The target is a YdeI/OmpD-associated family protein from Lactobacillaceae.

Target sequence: MSTAPLSSFEKNIPAVTELLAVDAELQTFFVALTPGYQREWARFIFGTKAQATKERHIEVMKTVFRAGYKSKRAYDSRPDK

Starting antibody Fv, numbered sequentially along each chain: VH: QVQLQESGPGLVKPSETLSLTCTVSGFSIRFRSWHWVRQAPGKGLEWLGVIDQDGRANYNTPFTSRLTISVDTSKNQFSLKLSSVTAADTAVYYCAREFYLPLDHWGQGTLVTVSS VL: EIVLTQSPDFQSVTPKEKVTITCRASQSRYIPLHWYQQKPDQSPKLLIKHASKLESGIPSRFSGSGSGTDFTLTINSLEAEDAATYYCQQLHNNRLTFGQGTKLEIK

All structures and effects on binding below are computed predictions, not measurements.

## Mutant 1

Heavy-chain Asp54 to Ser sends predicted binding sharply downward. The aspartate hydrogen-bonds to target Tyr37 and forms a salt bridge with target Arg73. Serine is shorter and uncharged, so losing that pairing is a likely cause, although the mutant has no reliable modelled complex to inspect. The starting design remains the parent.

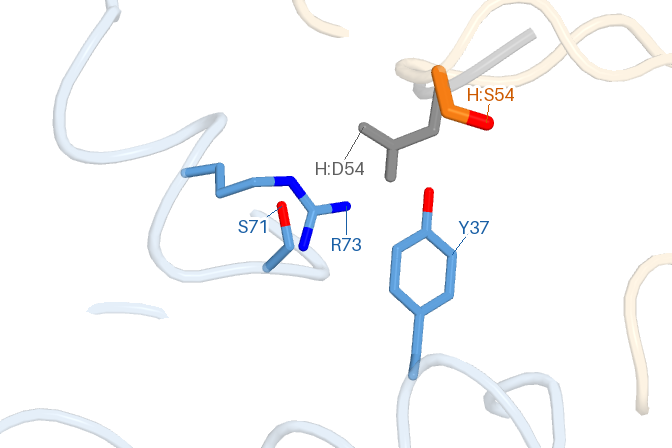
Heavy-chain Asp54 to Ser, with the old side chain gray, the new one orange, and target Tyr37, Ser71 and Arg73 blue. These views use one predicted model apiece and draw its polar contacts as dashes; the description keeps to bonds found in a majority of the models.

## Mutant 2

Heavy-chain Arg32 to Val leaves a weaker predicted binder and is dropped. Arginine hydrogen-bonds to the backbone of target Ala67 and rests against target Tyr69. A short, branched valine cannot donate that bond and may not reach the ring, but how this mutant docks is uncertain.

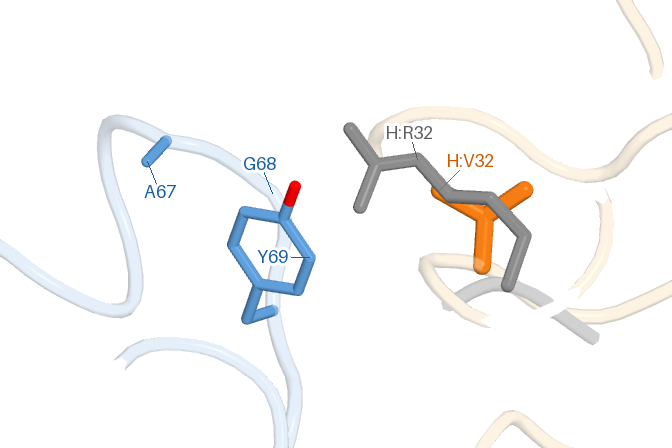
Heavy-chain Arg32 to Val beside target Ala67, Gly68 and Tyr69.

## Mutant 3

Heavy-chain Asp52 to Phe with light-chain Tyr30 to Ala is predicted to be far worse than the parent. Asp52 contacts and hydrogen-bonds to target Tyr37, while Tyr30 lies against target Thr28. One mutation puts a bulky ring at a polar contact and the other removes a ring. With no dependable structure, either could be responsible, and neither is kept.

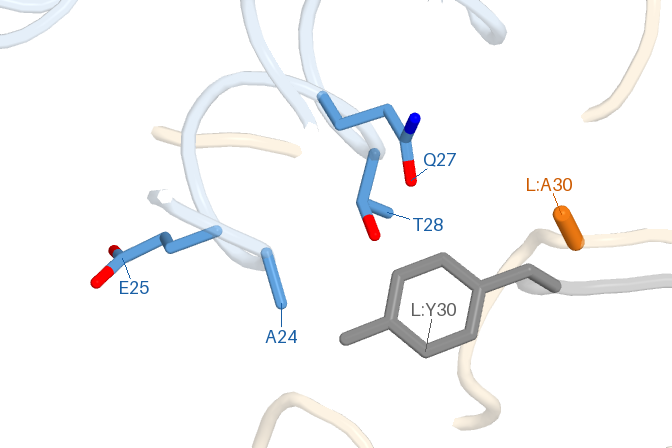
Light-chain Tyr30 to Ala near target Ala24, Glu25, Gln27 and Thr28.

## Mutant 4

With heavy-chain Tyr100 to Arg, the modelled association improves greatly, and this becomes the parent. Tyrosine leaned on target Phe29. Arginine instead forms a salt bridge with target Glu25 and lies along target Arg66, hydrogen-bonding to its backbone. Light-chain His50 also gains a hydrogen bond to target Glu25. The charge pairing looks suitable, but the gain could equally come from replacing a rigid ring with a more adaptable side chain.

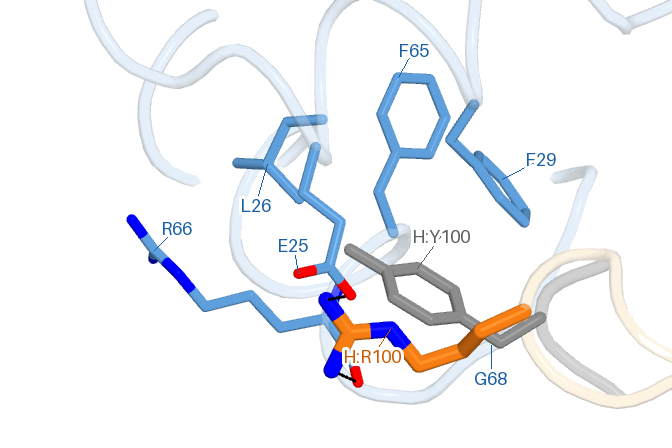
Heavy-chain Tyr100 to Arg among target Glu25, Phe29 and Arg66.

## Mutant 5

Heavy-chain Arg56 to Ile plus light-chain Tyr30 to Leu seems to help predicted binding, and both carry forward. Arg56 contacted target Tyr37 and paired with target Glu40, but also sat near the positive target Arg73. Isoleucine only grazes target Tyr37, giving up the salt bridge while perhaps relieving repulsion.

Light-chain Leu30 keeps the parent's contacts with target Gln27 and Val31 but loses target Thr17, and light-chain His92 shifts from target Val31 to Ala32. The two mutations' contributions cannot be separated.

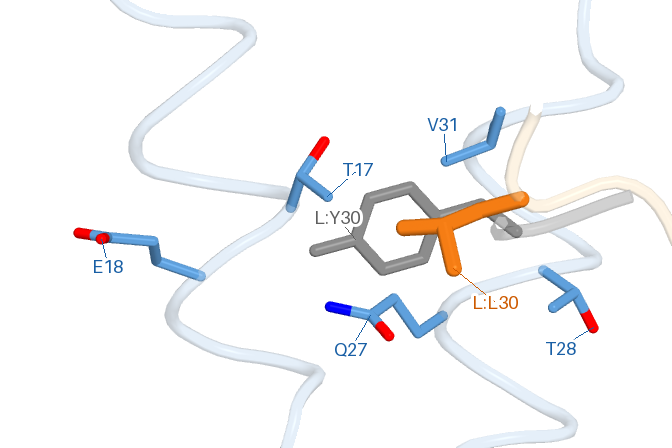
Light-chain Tyr30 to Leu with target Thr17, Gln27 and Val31.

## Mutant 6

Heavy-chain Phe31 to Asn and Gly55 to Glu together move predicted binding upward, giving a new parent. Phenylalanine covered target Tyr69, Ser77, Arg78 and Pro79. Asparagine still touches target Tyr69 and Pro79 and adds hydrogen bonds to target Tyr69 and Asp80.

Nearby, heavy-chain Arg30 gains contacts with target Ser77 and Pro79, and heavy-chain Gln53 moves its hydrogen bond from the backbone of target Lys70 to that of Gly68. Heavy-chain position 55 makes no consistent contact before or after, though an indirect contribution is possible.

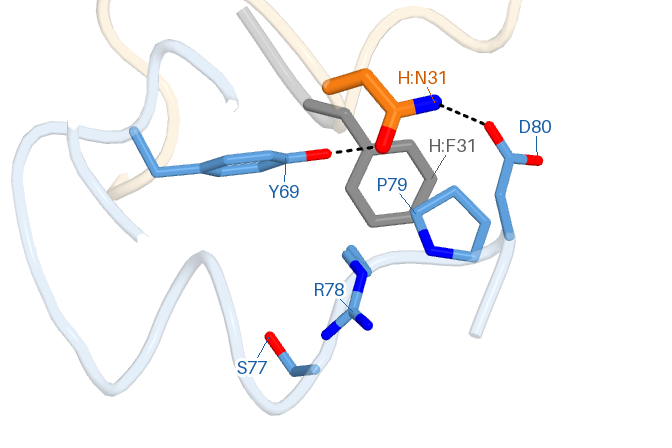
Heavy-chain Phe31 to Asn near target Tyr69, Pro79 and Asp80.

## Mutant 7

Heavy-chain Asn31 to Phe with light-chain Pro32 to Gly leaves an about equally good predicted binder, so the parent stays. Phenylalanine trades the asparagine's hydrogen bonds for its earlier broad packing, and glycine loses most of the proline's contact with target Thr28. This cautions against crediting heavy-chain Asn31 alone for the previous gain.

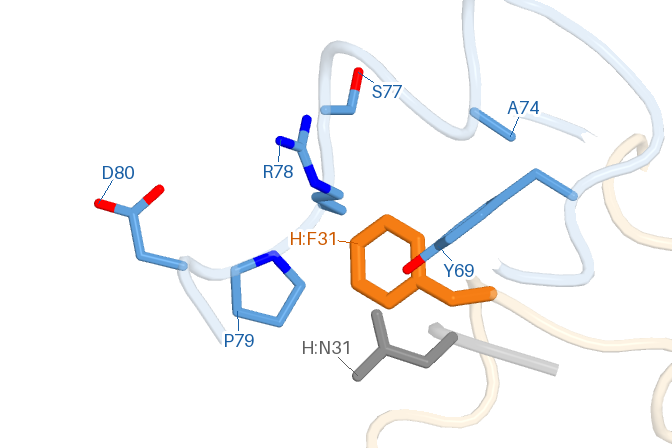
Heavy-chain Asn31 to Phe beside target Tyr69, Ser77, Arg78 and Pro79.

## Mutant 8

Against the parent, heavy-chain Arg30 to Asn with Ser33 to Arg is computed to be far worse and is discarded. Arg30 hydrogen-bonds to the backbone of target Ser77 and touches target Pro79, while Ser33 hydrogen-bonds to target Lys70. A large positive side chain beside that lysine could crowd and repel it. That is only an inference, since two residues change and no trustworthy binding mode emerges.

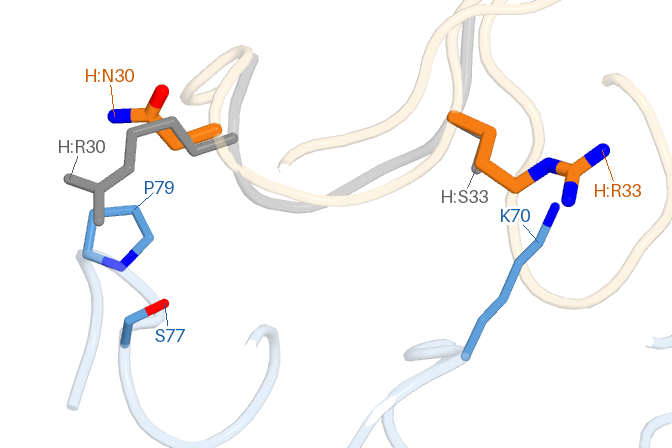
Heavy-chain Arg30 to Asn and Ser33 to Arg, overlaid on the parent's pose, with target Lys70, Ser77 and Pro79.

## Mutant 9

With light-chain Pro32 to Gly alone, the predicted association seems to hold. Glycine hardly reaches target Thr28, but heavy-chain Leu101 picks up that contact, and light-chain Asn94 gains a backbone hydrogen bond with target Ala32. These adjustments may offset the lost proline packing. The parent is unchanged.

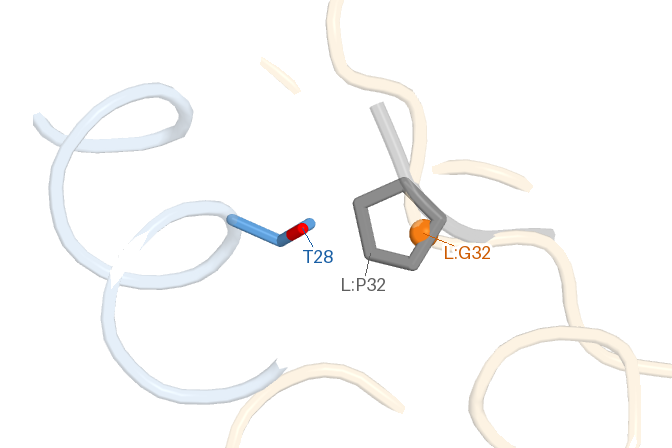
Light-chain Pro32 to Gly next to target Thr28.

## Mutant 10

Light-chain Arg29 to Val together with Pro32 to Gly is predicted to help binding, and both enter the parent. Arg29 had no stable contact, and the new valine and glycine only brush target Thr28. The added packing comes from other residues: heavy-chain Leu101 and light-chain Leu30 meet target Thr28, and light-chain Ile31 meets target Ala24.

Since the glycine alone was neutral, the valine appears to matter, by itself or in combination, perhaps by letting the loop settle against the target helix.

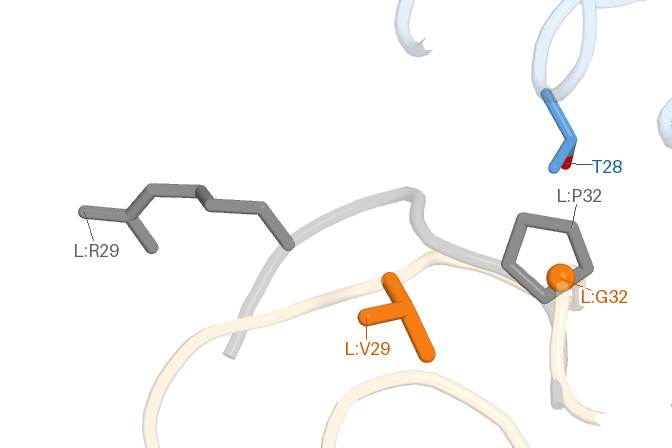
Light-chain Arg29 to Val and Pro32 to Gly around target Thr28.

## Mutant 11

Heavy-chain Asn31 to Gly and Gln53 to Glu move predicted binding in no clear direction and are not kept. Glycine gives up the hydrogen bond to target Tyr69 and the contact with target Pro79. Glutamate exchanges a bond to the backbone of target Gly68 for bonds to target Lys70 and Ser71, while heavy-chain Asp54 loses its own bond to that serine. Gains and losses may cancel.

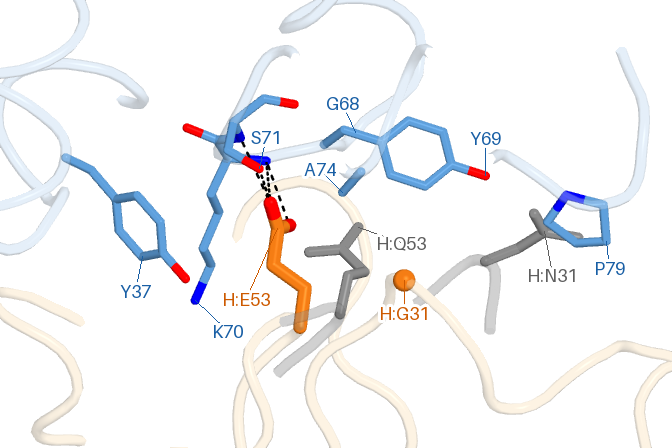
Heavy-chain Asn31 to Gly and Gln53 to Glu with target Gly68, Tyr69, Lys70 and Ser71.

## Mutant 12

Heavy-chain Asn31 to Val plus Arg100 to Leu leaves a binder expected to match the parent, which is retained. Valine sits against target Tyr69 and Pro79 without a hydrogen bond. Leucine loses the salt bridge to target Glu25 and contacts target Phe29 and Gly68 instead. At least in this pairing, nonpolar packing seems able to replace the salt bridge.

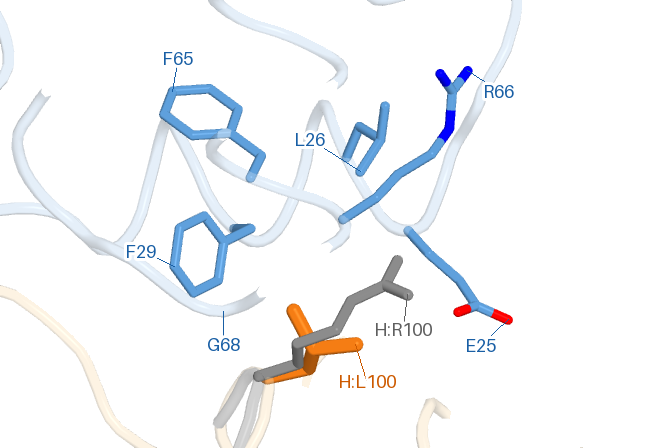
Heavy-chain Arg100 to Leu among target Glu25, Phe29, Arg66 and Gly68.

## Mutant 13

Heavy-chain Arg30 to Lys with light-chain Asn93 to Ser is modelled as roughly equivalent to the parent and is not adopted. Lysine keeps the contact with target Pro79 but not the bond to target Ser77. Serine adds contact with target Thr34 and preserves the hydrogen bond to target Ala32, which joins two backbones and so needs no particular side chain.

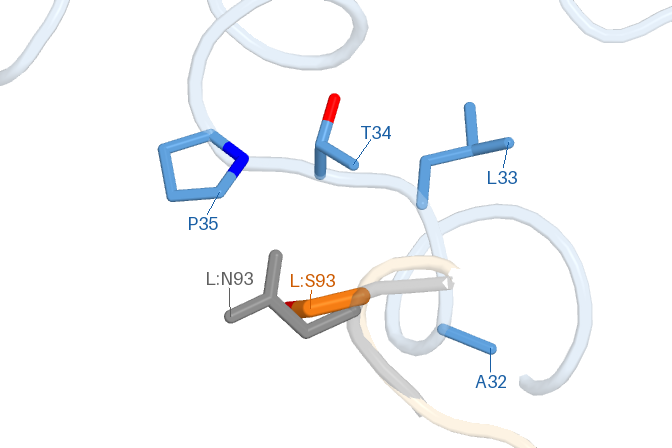
Light-chain Asn93 to Ser beside target Ala32 and Thr34.

## Mutant 14

With heavy-chain Arg100 to Ile and light-chain Asn94 to Ile, the predicted association deteriorates, so the parent stands. Heavy-chain Ile100 contacts target Phe29, Arg66 and Gly68 but forms no salt bridge. Light-chain Ile94 still touches target Thr34 but cannot hydrogen-bond to target Lys70. Because leucine was tolerated at heavy-chain position 100, the lost bond to the lysine is a reasonable suspect, though isoleucine's different branching could also matter.

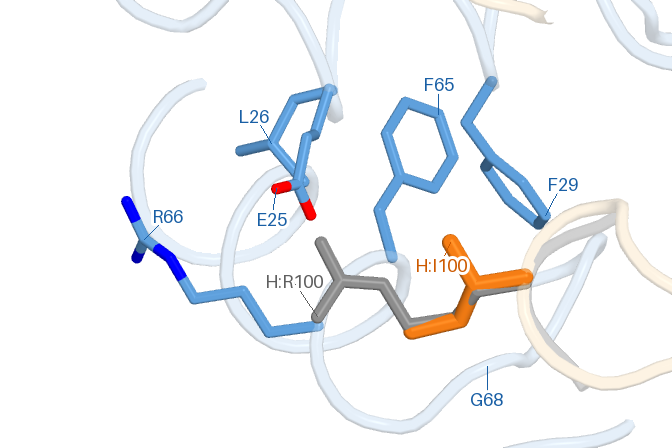
Heavy-chain Arg100 to Ile near target Glu25, Phe29, Arg66 and Gly68.

## Mutant 15

Heavy-chain Arg30 to Ser plus Gln53 to Ile seems not to matter for predicted binding, and neither carries forward. Hydrogen bonds to the backbones of target Ser77 and Gly68 disappear. Serine still touches target Pro79, now joined by heavy-chain Ser28, and isoleucine meets target Ala74. Those two bonds therefore look replaceable.

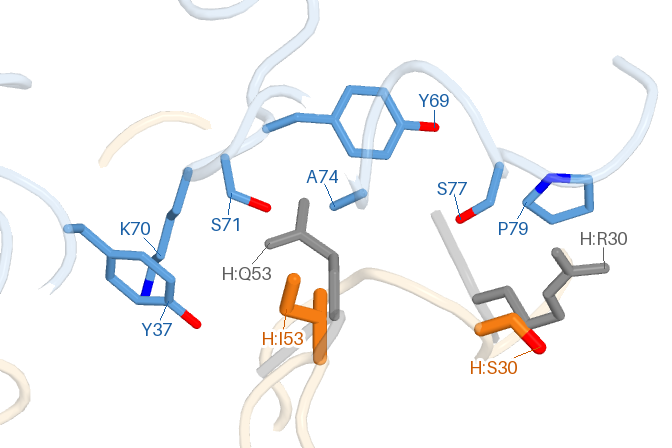
Heavy-chain Arg30 to Ser and Gln53 to Ile with target Ala74, Ser77 and Pro79.

## Mutant 16

Heavy-chain Arg100 to Lys with light-chain Asn93 to Glu shifts predicted binding neither up nor down, and the parent stays. Lysine lacks the salt bridge to target Glu25 but lies against target Arg66 and Gly68, bonding to the former's backbone. Glutamate keeps the backbone bond to target Ala32 and adds contacts with target Thr34 and Pro35. Both positions again appear to accept alternatives.

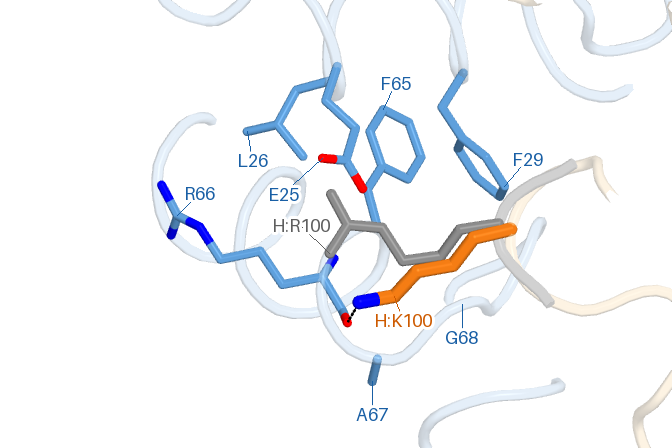
Heavy-chain Arg100 to Lys beside target Glu25, Arg66 and Gly68.

## What the predictions favor

The best design overall is mutant 10, predicted to bind far better than the start. It carries heavy-chain Phe31 to Asn, Gly55 to Glu, Arg56 to Ile and Tyr100 to Arg, plus light-chain Arg29 to Val, Tyr30 to Leu and Pro32 to Gly.

Its sequence: VH: QVQLQESGPGLVKPSETLSLTCTVSGFSIRNRSWHWVRQAPGKGLEWLGVIDQDEIANYNTPFTSRLTISVDTSKNQFSLKLSSVTAADTAVYYCAREFRLPLDHWGQGTLVTVSS VL: EIVLTQSPDFQSVTPKEKVTITCRASQSVLIGLHWYQQKPDQSPKLLIKHASKLESGIPSRFSGSGSGTDFTLTINSLEAEDAATYYCQQLHNNRLTFGQGTKLEIK

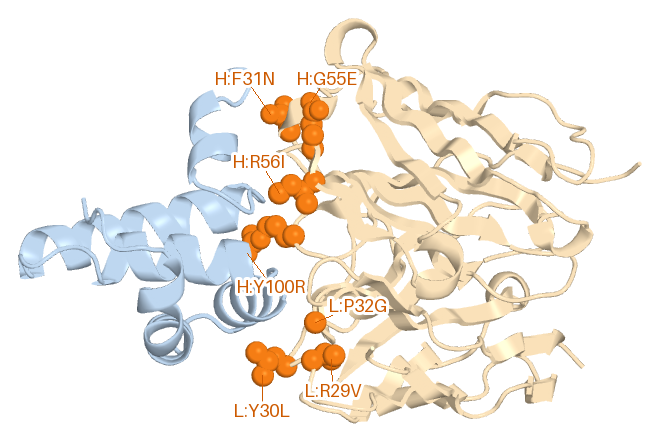
The whole final complex, with the target pale blue, the binder pale orange, and side chains that differ from the start as orange spheres.

The predictions favor acidic and small polar partners around target Tyr37, Lys70 and Arg73. Heavy-chain Asp54 has the most direct support. Heavy-chain Asp52 and Ser33 and light-chain Asn94 are implicated only through double mutants, and heavy-chain Glu98 pairs with target Lys70 but is untested.

Along the target helix from Ala24 to Ala32, the favored design offers aliphatic packing from heavy-chain Leu101 and light-chain Leu30 and Ile31, with valine and glycine at light-chain positions 29 and 32. At heavy-chain position 100, arginine is strongly preferred to tyrosine, while leucine and lysine hold up in the pairs tried. Heavy-chain positions 31 and 53 and light-chain position 93 accept varied side chains.

The predictions argue against returning tyrosine to heavy-chain position 100, shortening heavy-chain Arg32 to valine or removing the charge of heavy-chain Asp54. More tentatively, they disfavor bulky, positive or nonpolar replacements for the small hydrogen-bonding partners of the target Tyr37 and Lys70 side chains.